Redesigning a minibinder against a DUF4440 domain-containing protein

The surface covered by the binder was mainly a sheet of strands, with adjoining loops and part of a helix, on a DUF4440 domain-containing protein from Methylophilaceae. It mixed aromatic and aliphatic side chains with polar and charged ones.

Target sequence: MTNSDFNAVATQLNQAWDAAFNVKDHAQVVSFYDDEATVLPAGAGQVNGKDALLTFWQGAIASGIVDHKLELIHAEADGNLAFQRGHWSAAVVNAEGQRQSFSGNVHLLYRKQADGNWKLLSHIWN

Starting binder, 65 residues in three helices: DDPFEAFLRLFAKPSSHEEYLEFMEEMLEEIKKENKNGERLAEFVEEAIEYIKEELEEEEEEEDQ

Computed backbone of the complex, before any changes:
């Protein structure tokens, strides 16, 4: 796979992840992760494996996070691994209807599965 | 904890630079183990680590005073 080809793949993966999160389907969000995935959320400690990820992403959705968007800066694949540098944004809407927007850096490591699909092996943002 | 602060812990933490960089270094080590020596992907990750170091240092300087 050429480097420009993986930018297109990563864009599609970002869109699928965002769509799942934004319809509040935390099980679908977790389906994008490798069985050995690790996530490092700010301040909450490392989250390992799919059972913990289900709880984590359900909590994020329940906290009122909406309008999540992953924006690709660049992504490359080499063999069975791929890496994305991107920018994330999201908003929270409080009970009074007030909206606050947030954004930061995101870094993603993918591992190619036996079926040829790419799953998230590592996911960190700030 | 304030519910708004709890939300921020999930998506933005201005002072977790060491954990962030350590996690990034672990990604780099996994890449080197899997993809042989000297690959373009490892260089890409090293460049991303440098960018994050610069950005986190700037944030810490602004928050210190």

All structures were modelled, and each effect on binding was judged from a predicted interface rather than measured.

Round 1 changed binder proline 14 to glycine and glycine 38 to alanine. The predicted interaction with the target was greatly weakened. Neither loop residue had made steady target contact, and the variant could not be placed reliably. Altered loop flexibility was a possible cause, but the contacts offered no explanation.

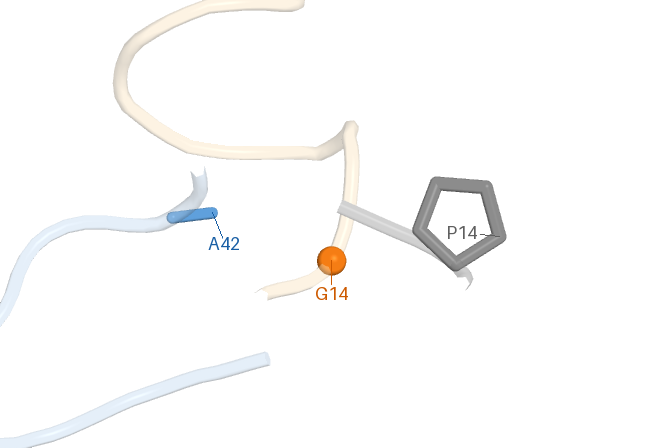
Proline 14 to glycine near target Ala42, with the old side chain gray, the new one orange and target residues blue, as in all close-ups. Here and below, any dashes link polar atoms that lie close in one sampled model; the description keeps to bonds found in a majority of the models.

Round 2 changed tyrosine 20 to leucine and methionine 24 to histidine in helix 2. This binder was predicted to fall far short of the best design so far, and its position was uncertain. The tyrosine had hydrogen-bonded to target His107 and lain against Ile124, Trp125 and Asn126, while the methionine touched target Phe83 and His107. Leucine could not supply that hydrogen bond, and histidine may have suited the nonpolar contact less well.

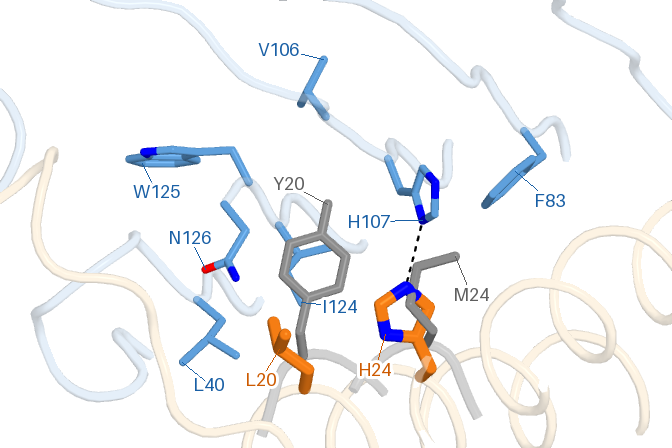
Tyrosine 20 to leucine and methionine 24 to histidine, near target Phe83, His107 and Ile124.

Round 3 changed leucine 10 to histidine in helix 1 and phenylalanine 23 to leucine in helix 2. Predicted affinity declined, and no dependable binding mode emerged. Binder Leu10 had touched target Phe56, and binder Phe23 had covered target Thr38, Val39, Leu40, Gln46 and Ser122 through Ile124. A smaller side chain probably filled that broad patch less well, though the histidine could also have contributed.

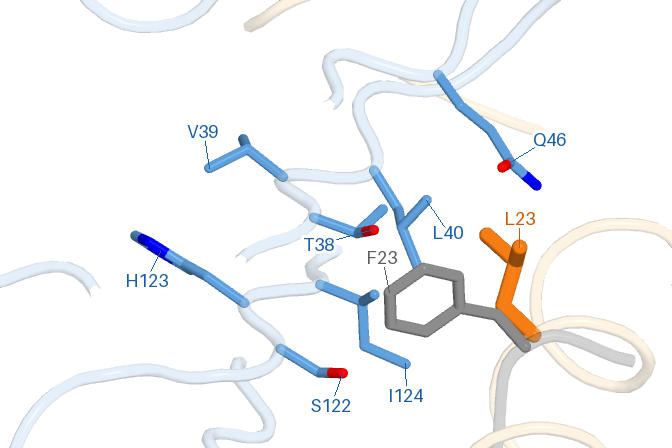
Phenylalanine 23 to leucine, near target Thr38, Leu40 and Ile124.

Round 4 changed phenylalanine 23 to tryptophan and glutamate 34 to glutamine, both in helix 2. The modelled interaction was weakened, again without a reliable placement. The glutamate had rested against target Leu81. Glutamine kept roughly that shape, so crowding by the larger ring at 23 seemed the likelier cause.

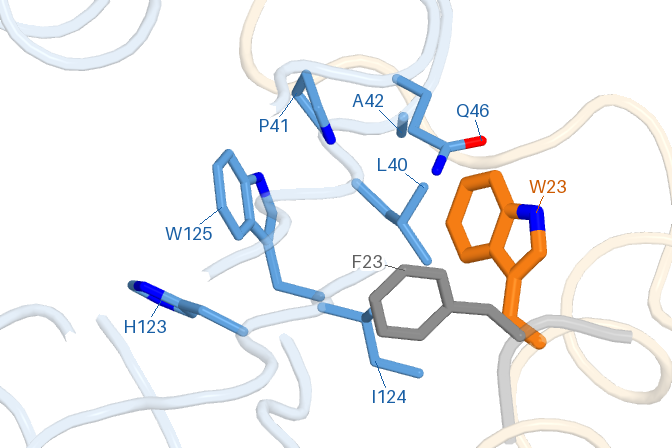
Phenylalanine 23 to tryptophan, near target Leu40, Gln46 and Ile124.

Round 5 changed phenylalanine 4 to arginine in helix 1 and asparagine 35 to aspartate in the loop after helix 2. The variant was predicted to underperform the best design so far. The arginine touched target Ser63, giving up the ring's contacts with Val92, Gln100 and Phe102. The aspartate, lacking a side-chain donor, lost the hydrogen bond to the backbone of target Asp78. Either loss could have mattered.

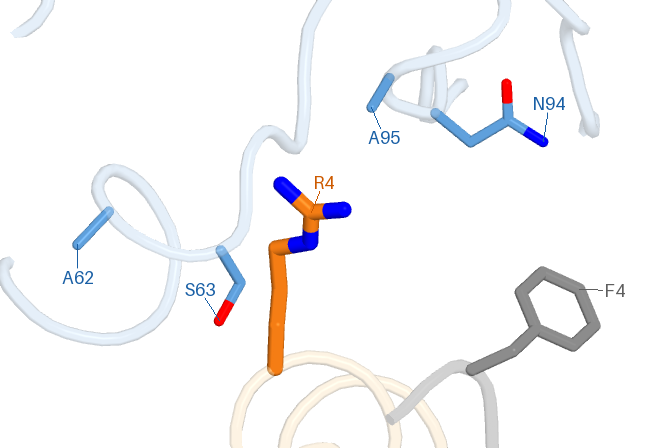
Phenylalanine 4 to arginine near target Ser63 and Asn94, with the old binder laid onto the new pose.

Round 6 changed phenylalanine 7 to tyrosine in helix 1 and lysine 36 to proline in the loop after helix 2. Computed affinity improved, and both changes were carried forward. The ring exchanged target Ile65, Val92 and Phe102 for Ser63, a more polar neighbor that might suit a hydroxyl. Position 36 made no steady contact before or after, although proline may have stiffened the loop. Neither change could be credited alone.

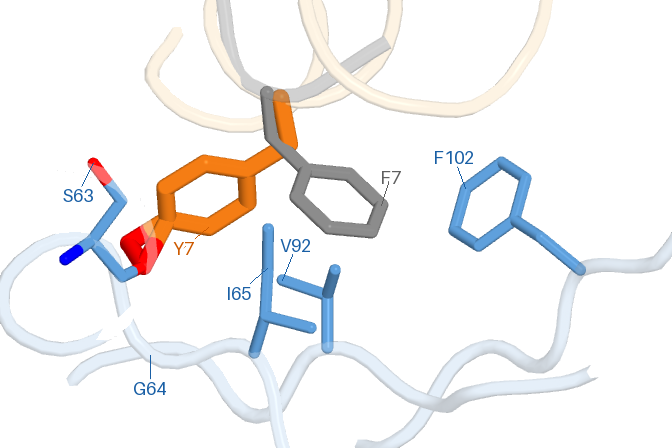
Phenylalanine 7 to tyrosine, near target Ser63, Ile65 and Phe102.

Round 7 changed serine 15 to lysine in the loop after helix 1 and phenylalanine 44 to glutamine in helix 3. The predicted interaction became weaker. The lysine gained hydrogen bonds to the backbone of target Pro41, Ala42 and Ala44, where the serine had made no steady contact. The glutamine kept target His74 and Phe83 but lost Ala75 and Glu76, suggesting that the new bonds did not compensate for losing the ring.

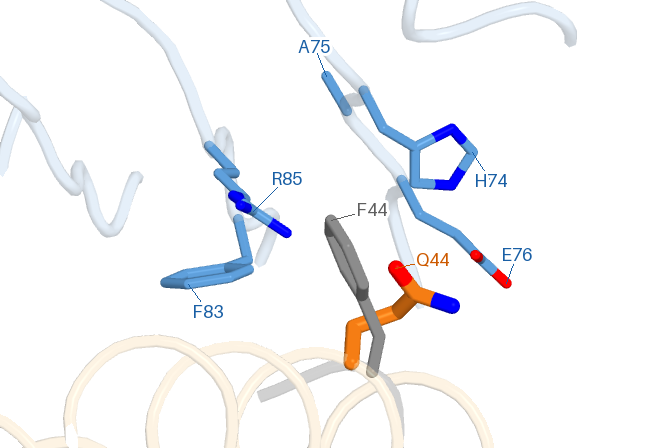
Phenylalanine 44 to glutamine, near target His74, Glu76 and Phe83.

Round 8 changed leucine 10 to methionine and serine 15 to lysine. This binder was expected to bind far less well than the best design so far. The leucine had touched target Phe56 and made a backbone hydrogen bond to Trp125. The variant's placement was too uncertain for contacts to explain the drop.

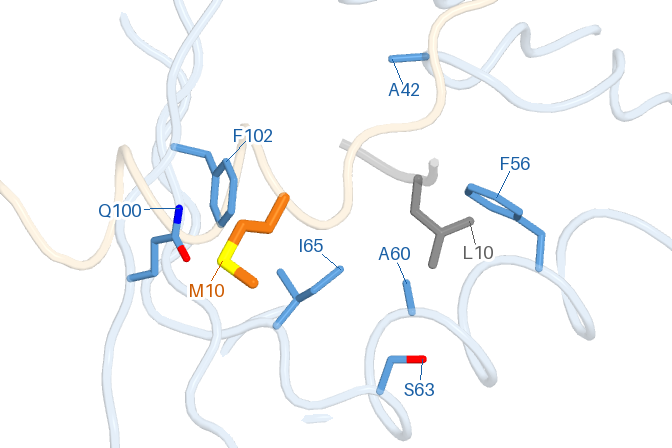
Leucine 10 to methionine near target Ala42 and Phe56, with the variant laid onto the earlier design's pose.

Round 9 changed lysine 13 to proline in the first connecting loop and glutamate 30 to proline in helix 2. Predicted affinity fell sharply, with no trustworthy arrangement. The original residues had touched target Asn126 and Leu109, respectively. Proline lacks the backbone hydrogen that a helix needs, so at 30 it may have distorted helix 2.

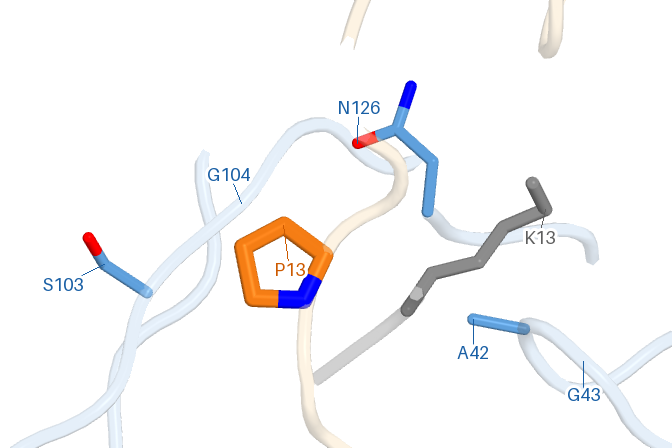
Lysine 13 to proline, near target Gly43 and Asn126.

Round 10 changed leucine 10 to methionine and isoleucine 52 to glutamine, the latter in helix 3. The modelled interaction was strengthened, and both changes were kept. The methionine retained target Phe56, while its backbone bonded to Ala42 instead of Trp125. The glutamine stayed against target His107 and turned a simple contact with Asn105 into a hydrogen bond. That polar match was a plausible source of the gain, though it was not tested alone.

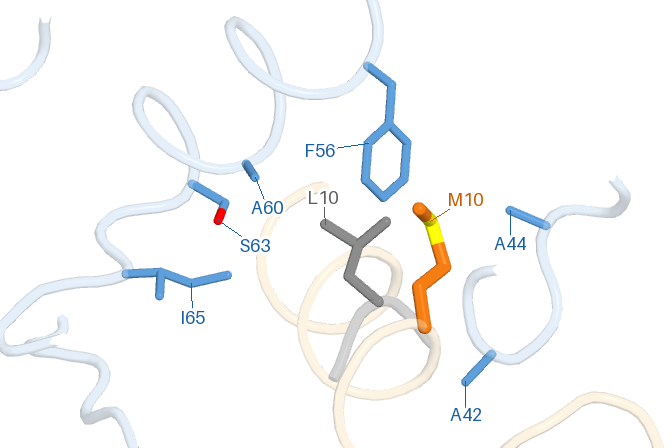
Leucine 10 to methionine, near target Ala42, Ala44 and Phe56.

Round 11 changed serine 15 to lysine and glycine 38 to alanine. The variant was predicted to roughly match the best design so far and was not adopted. The serine had by then bonded to the backbone of target Gly43, whereas the lysine bonded to those of Pro41, Ala42 and Trp125. The alanine firmed up a glancing contact with target Asp78. The added contacts brought no evident advantage.

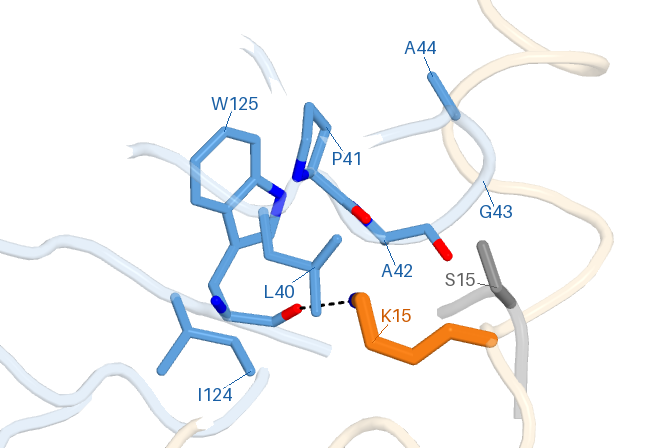
Serine 15 to lysine, near target Pro41, Ala42 and Trp125.

Round 12 changed phenylalanine 44 to tyrosine and valine 45 to tyrosine in helix 3. Computed affinity dropped steeply, and the binder could not be positioned with confidence. Both original residues had lain against target Phe83, and the phenylalanine also covered His74 through Glu76. The added bulk and hydroxyls probably did not fit there.

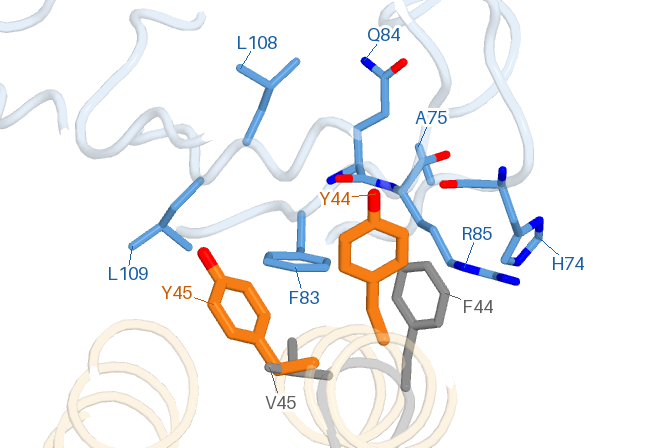
Phenylalanine 44 to tyrosine and valine 45 to tyrosine near target His74 and Phe83, with the variant laid onto the earlier design's pose.

Round 13 changed phenylalanine 23 to tyrosine and valine 45 to isoleucine. The predicted interaction was much weaker. The isoleucine still touched target Phe83. The tyrosine gained a hydrogen bond to target Ser122 but lost Val39, while binder Met27 lost Ser122 and binder Glu30 lost target Leu109. Accommodating the hydroxyl may have unsettled helix 2, although the isoleucine could not be ruled out.

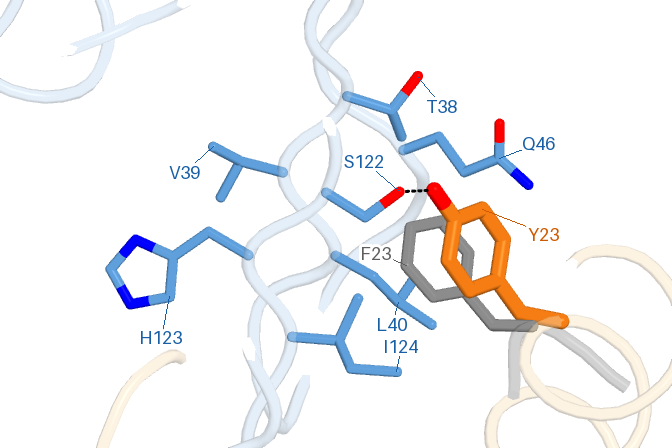
Phenylalanine 23 to tyrosine, near target Val39, Ser122 and Ile124.

Round 14 changed phenylalanine 11 to leucine in helix 1 and arginine 40 to leucine in helix 3. This binder was predicted to trail the best design so far by a wide margin. Position 11 kept target Ile65 but traded Phe56, Trp57, Ala60 and Trp125 for Trp88 and Phe102. At 40, a salt bridge to target Glu76 dwindled to a faint contact, and that lost charge pairing was a plausible cause.

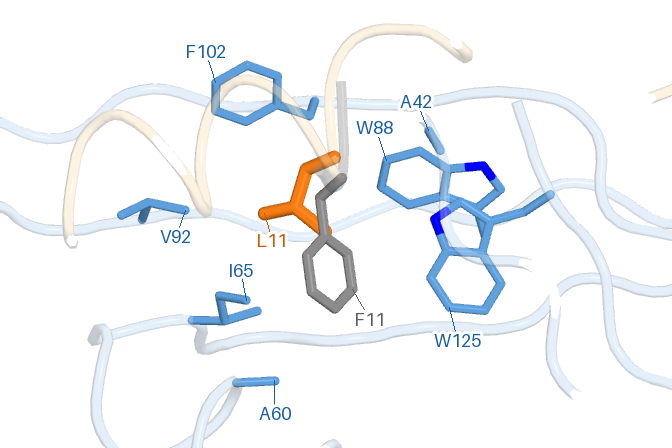
Phenylalanine 11 to leucine, near target Ile65, Trp88 and Phe102.

Round 15 changed serine 15 to lysine and leucine 41 to isoleucine, the latter in helix 3. Predicted affinity declined greatly. This time the lysine made no steady contact. The isoleucine kept target Asp78 and Leu81 but exchanged Glu76 for Ala82 and Phe83, and binder Gln52 lost target Asn105 and His107. Branching closer to the backbone may have shifted helix 3.

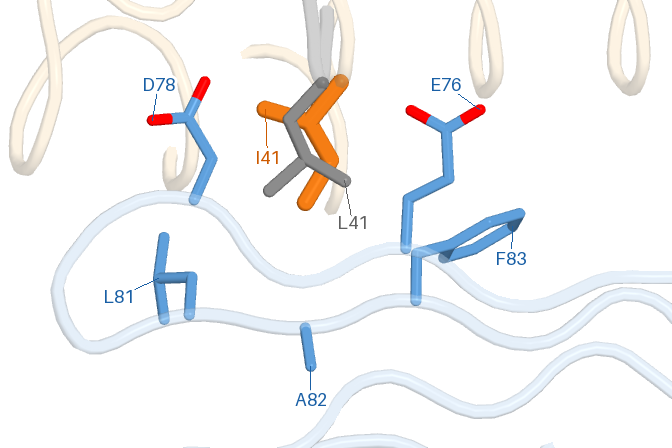
Leucine 41 to isoleucine, near target Glu76, Leu81 and Phe83.

Round 16 changed arginine 40 to glutamate and phenylalanine 44 to isoleucine. The modelled interaction was severely weakened. The salt bridge gave way to a negative charge beside target Glu76, the isoleucine lost target Ala75, and binder Gln52 again lost its partners. Charge repulsion and a smaller side chain probably both hurt.

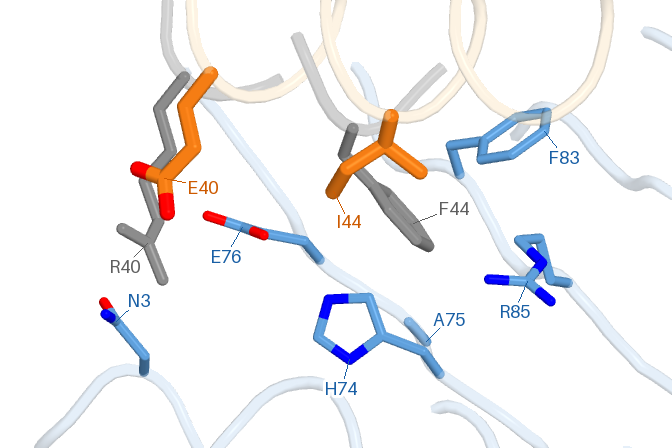
Arginine 40 to glutamate and phenylalanine 44 to isoleucine, near target Glu76 and Phe83.

Round 17 changed phenylalanine 11 to asparagine and serine 15 to glutamine. The variant was predicted to outbind the best design so far, and both changes were carried forward. The asparagine abandoned the ring's hydrophobic contacts, including target Phe56 and Trp125. The glutamine bonded to the backbone of target Pro41 and Trp125 instead of Gly43, and binder Leu8 and Ala12 met target Ala44. The segment may have settled better against the target loop. Phenylalanine was evidently dispensable here, which made the lost salt bridge a stronger suspect in round 14.

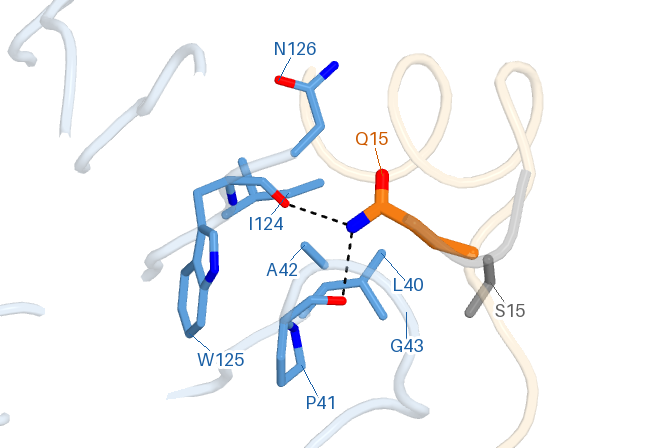
Serine 15 to glutamine, near target Pro41, Ala42 and Trp125.

Round 18 changed glutamine 15 to lysine and methionine 24 to isoleucine. Computed affinity decreased. The lysine bonded to the backbone of target Ala44 in place of Pro41 and Trp125, and binder Leu8 and Ala12 lost Ala44. The isoleucine kept target His107 and added Phe83. The rearranged loop contacts offered a possible explanation, but the two effects were not separated.

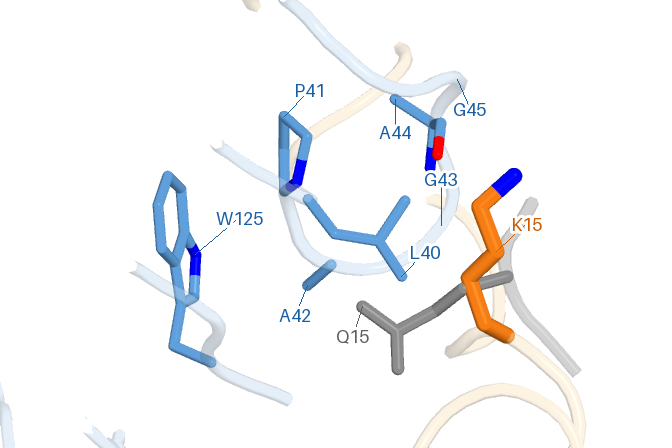
Glutamine 15 to lysine, near target Pro41, Ala44 and Trp125.

Round 19 changed phenylalanine 23 to aspartate and methionine 24 to isoleucine. The predicted interaction was greatly weakened, leaving no credible placement. The isoleucine had also appeared in round 18 with a smaller loss, so suspicion fell on the short, charged aspartate replacing the ring against target Leu40 and Ile124.

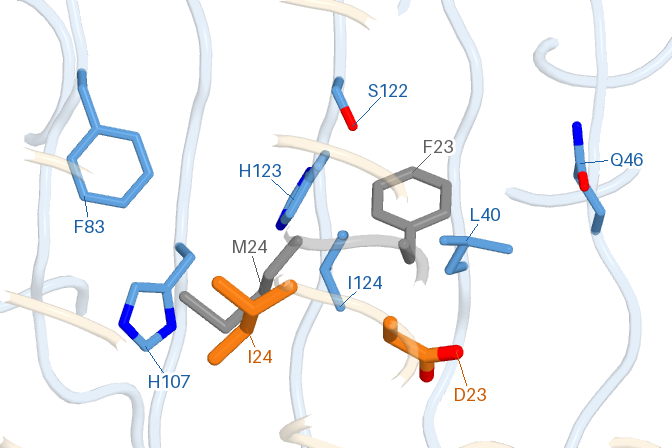
Phenylalanine 23 to aspartate and methionine 24 to isoleucine, near target Leu40, His107 and Ile124.

The best design overall came from round 17, with a confidently modelled interface and far better predicted binding than the start. It carried Tyr7, Met10, Asn11, Gln15, Pro36 and Gln52.

Final binder: DDPFEAYLRMNAKPQSHEEYLEFMEEMLEEIKKENPNGERLAEFVEEAIEYQKEELEEEEEEEDQ

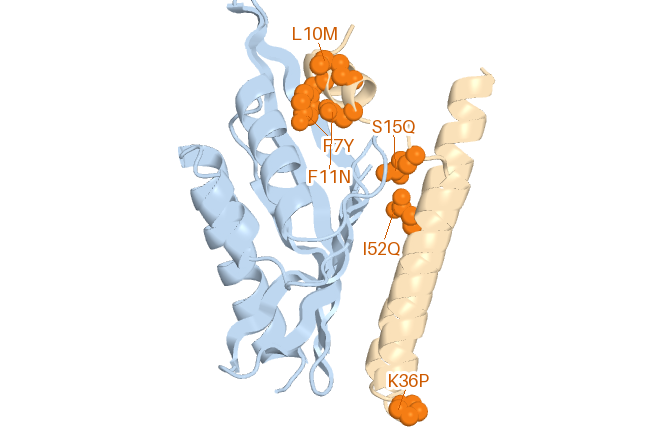
The final complex, with the target pale blue, the binder pale orange and side chains that differ from the start as orange spheres.

The predictions favored an interface carried by helices 2 and 3, although changes always came in pairs and individual preferences remained inferences. Binder Phe23 suited the patch around target Leu40 and Ile124, and binder Phe44 suited target His74 through Glu76 and Phe83. Every variant replacing either ring fared worse. Binder Met27, Ile31, Leu41 and Val45 supplied nonpolar cover for target Leu81, Phe83 and Leu109.

Around that core, the predictions favored binder Tyr20 bonding to target His107, a positive Arg40 facing target Glu76, and neutral amides at 15 and 52 for the target backbone and Asn105. Helix 1 was more adaptable, and binder Tyr7, Met10 and Asn11 ended without steady target contacts. The models argued against resizing or adding polarity to the rings at 23 and 44, crowding target Phe83, placing a negative charge beside target Glu76, or putting proline within helix 2.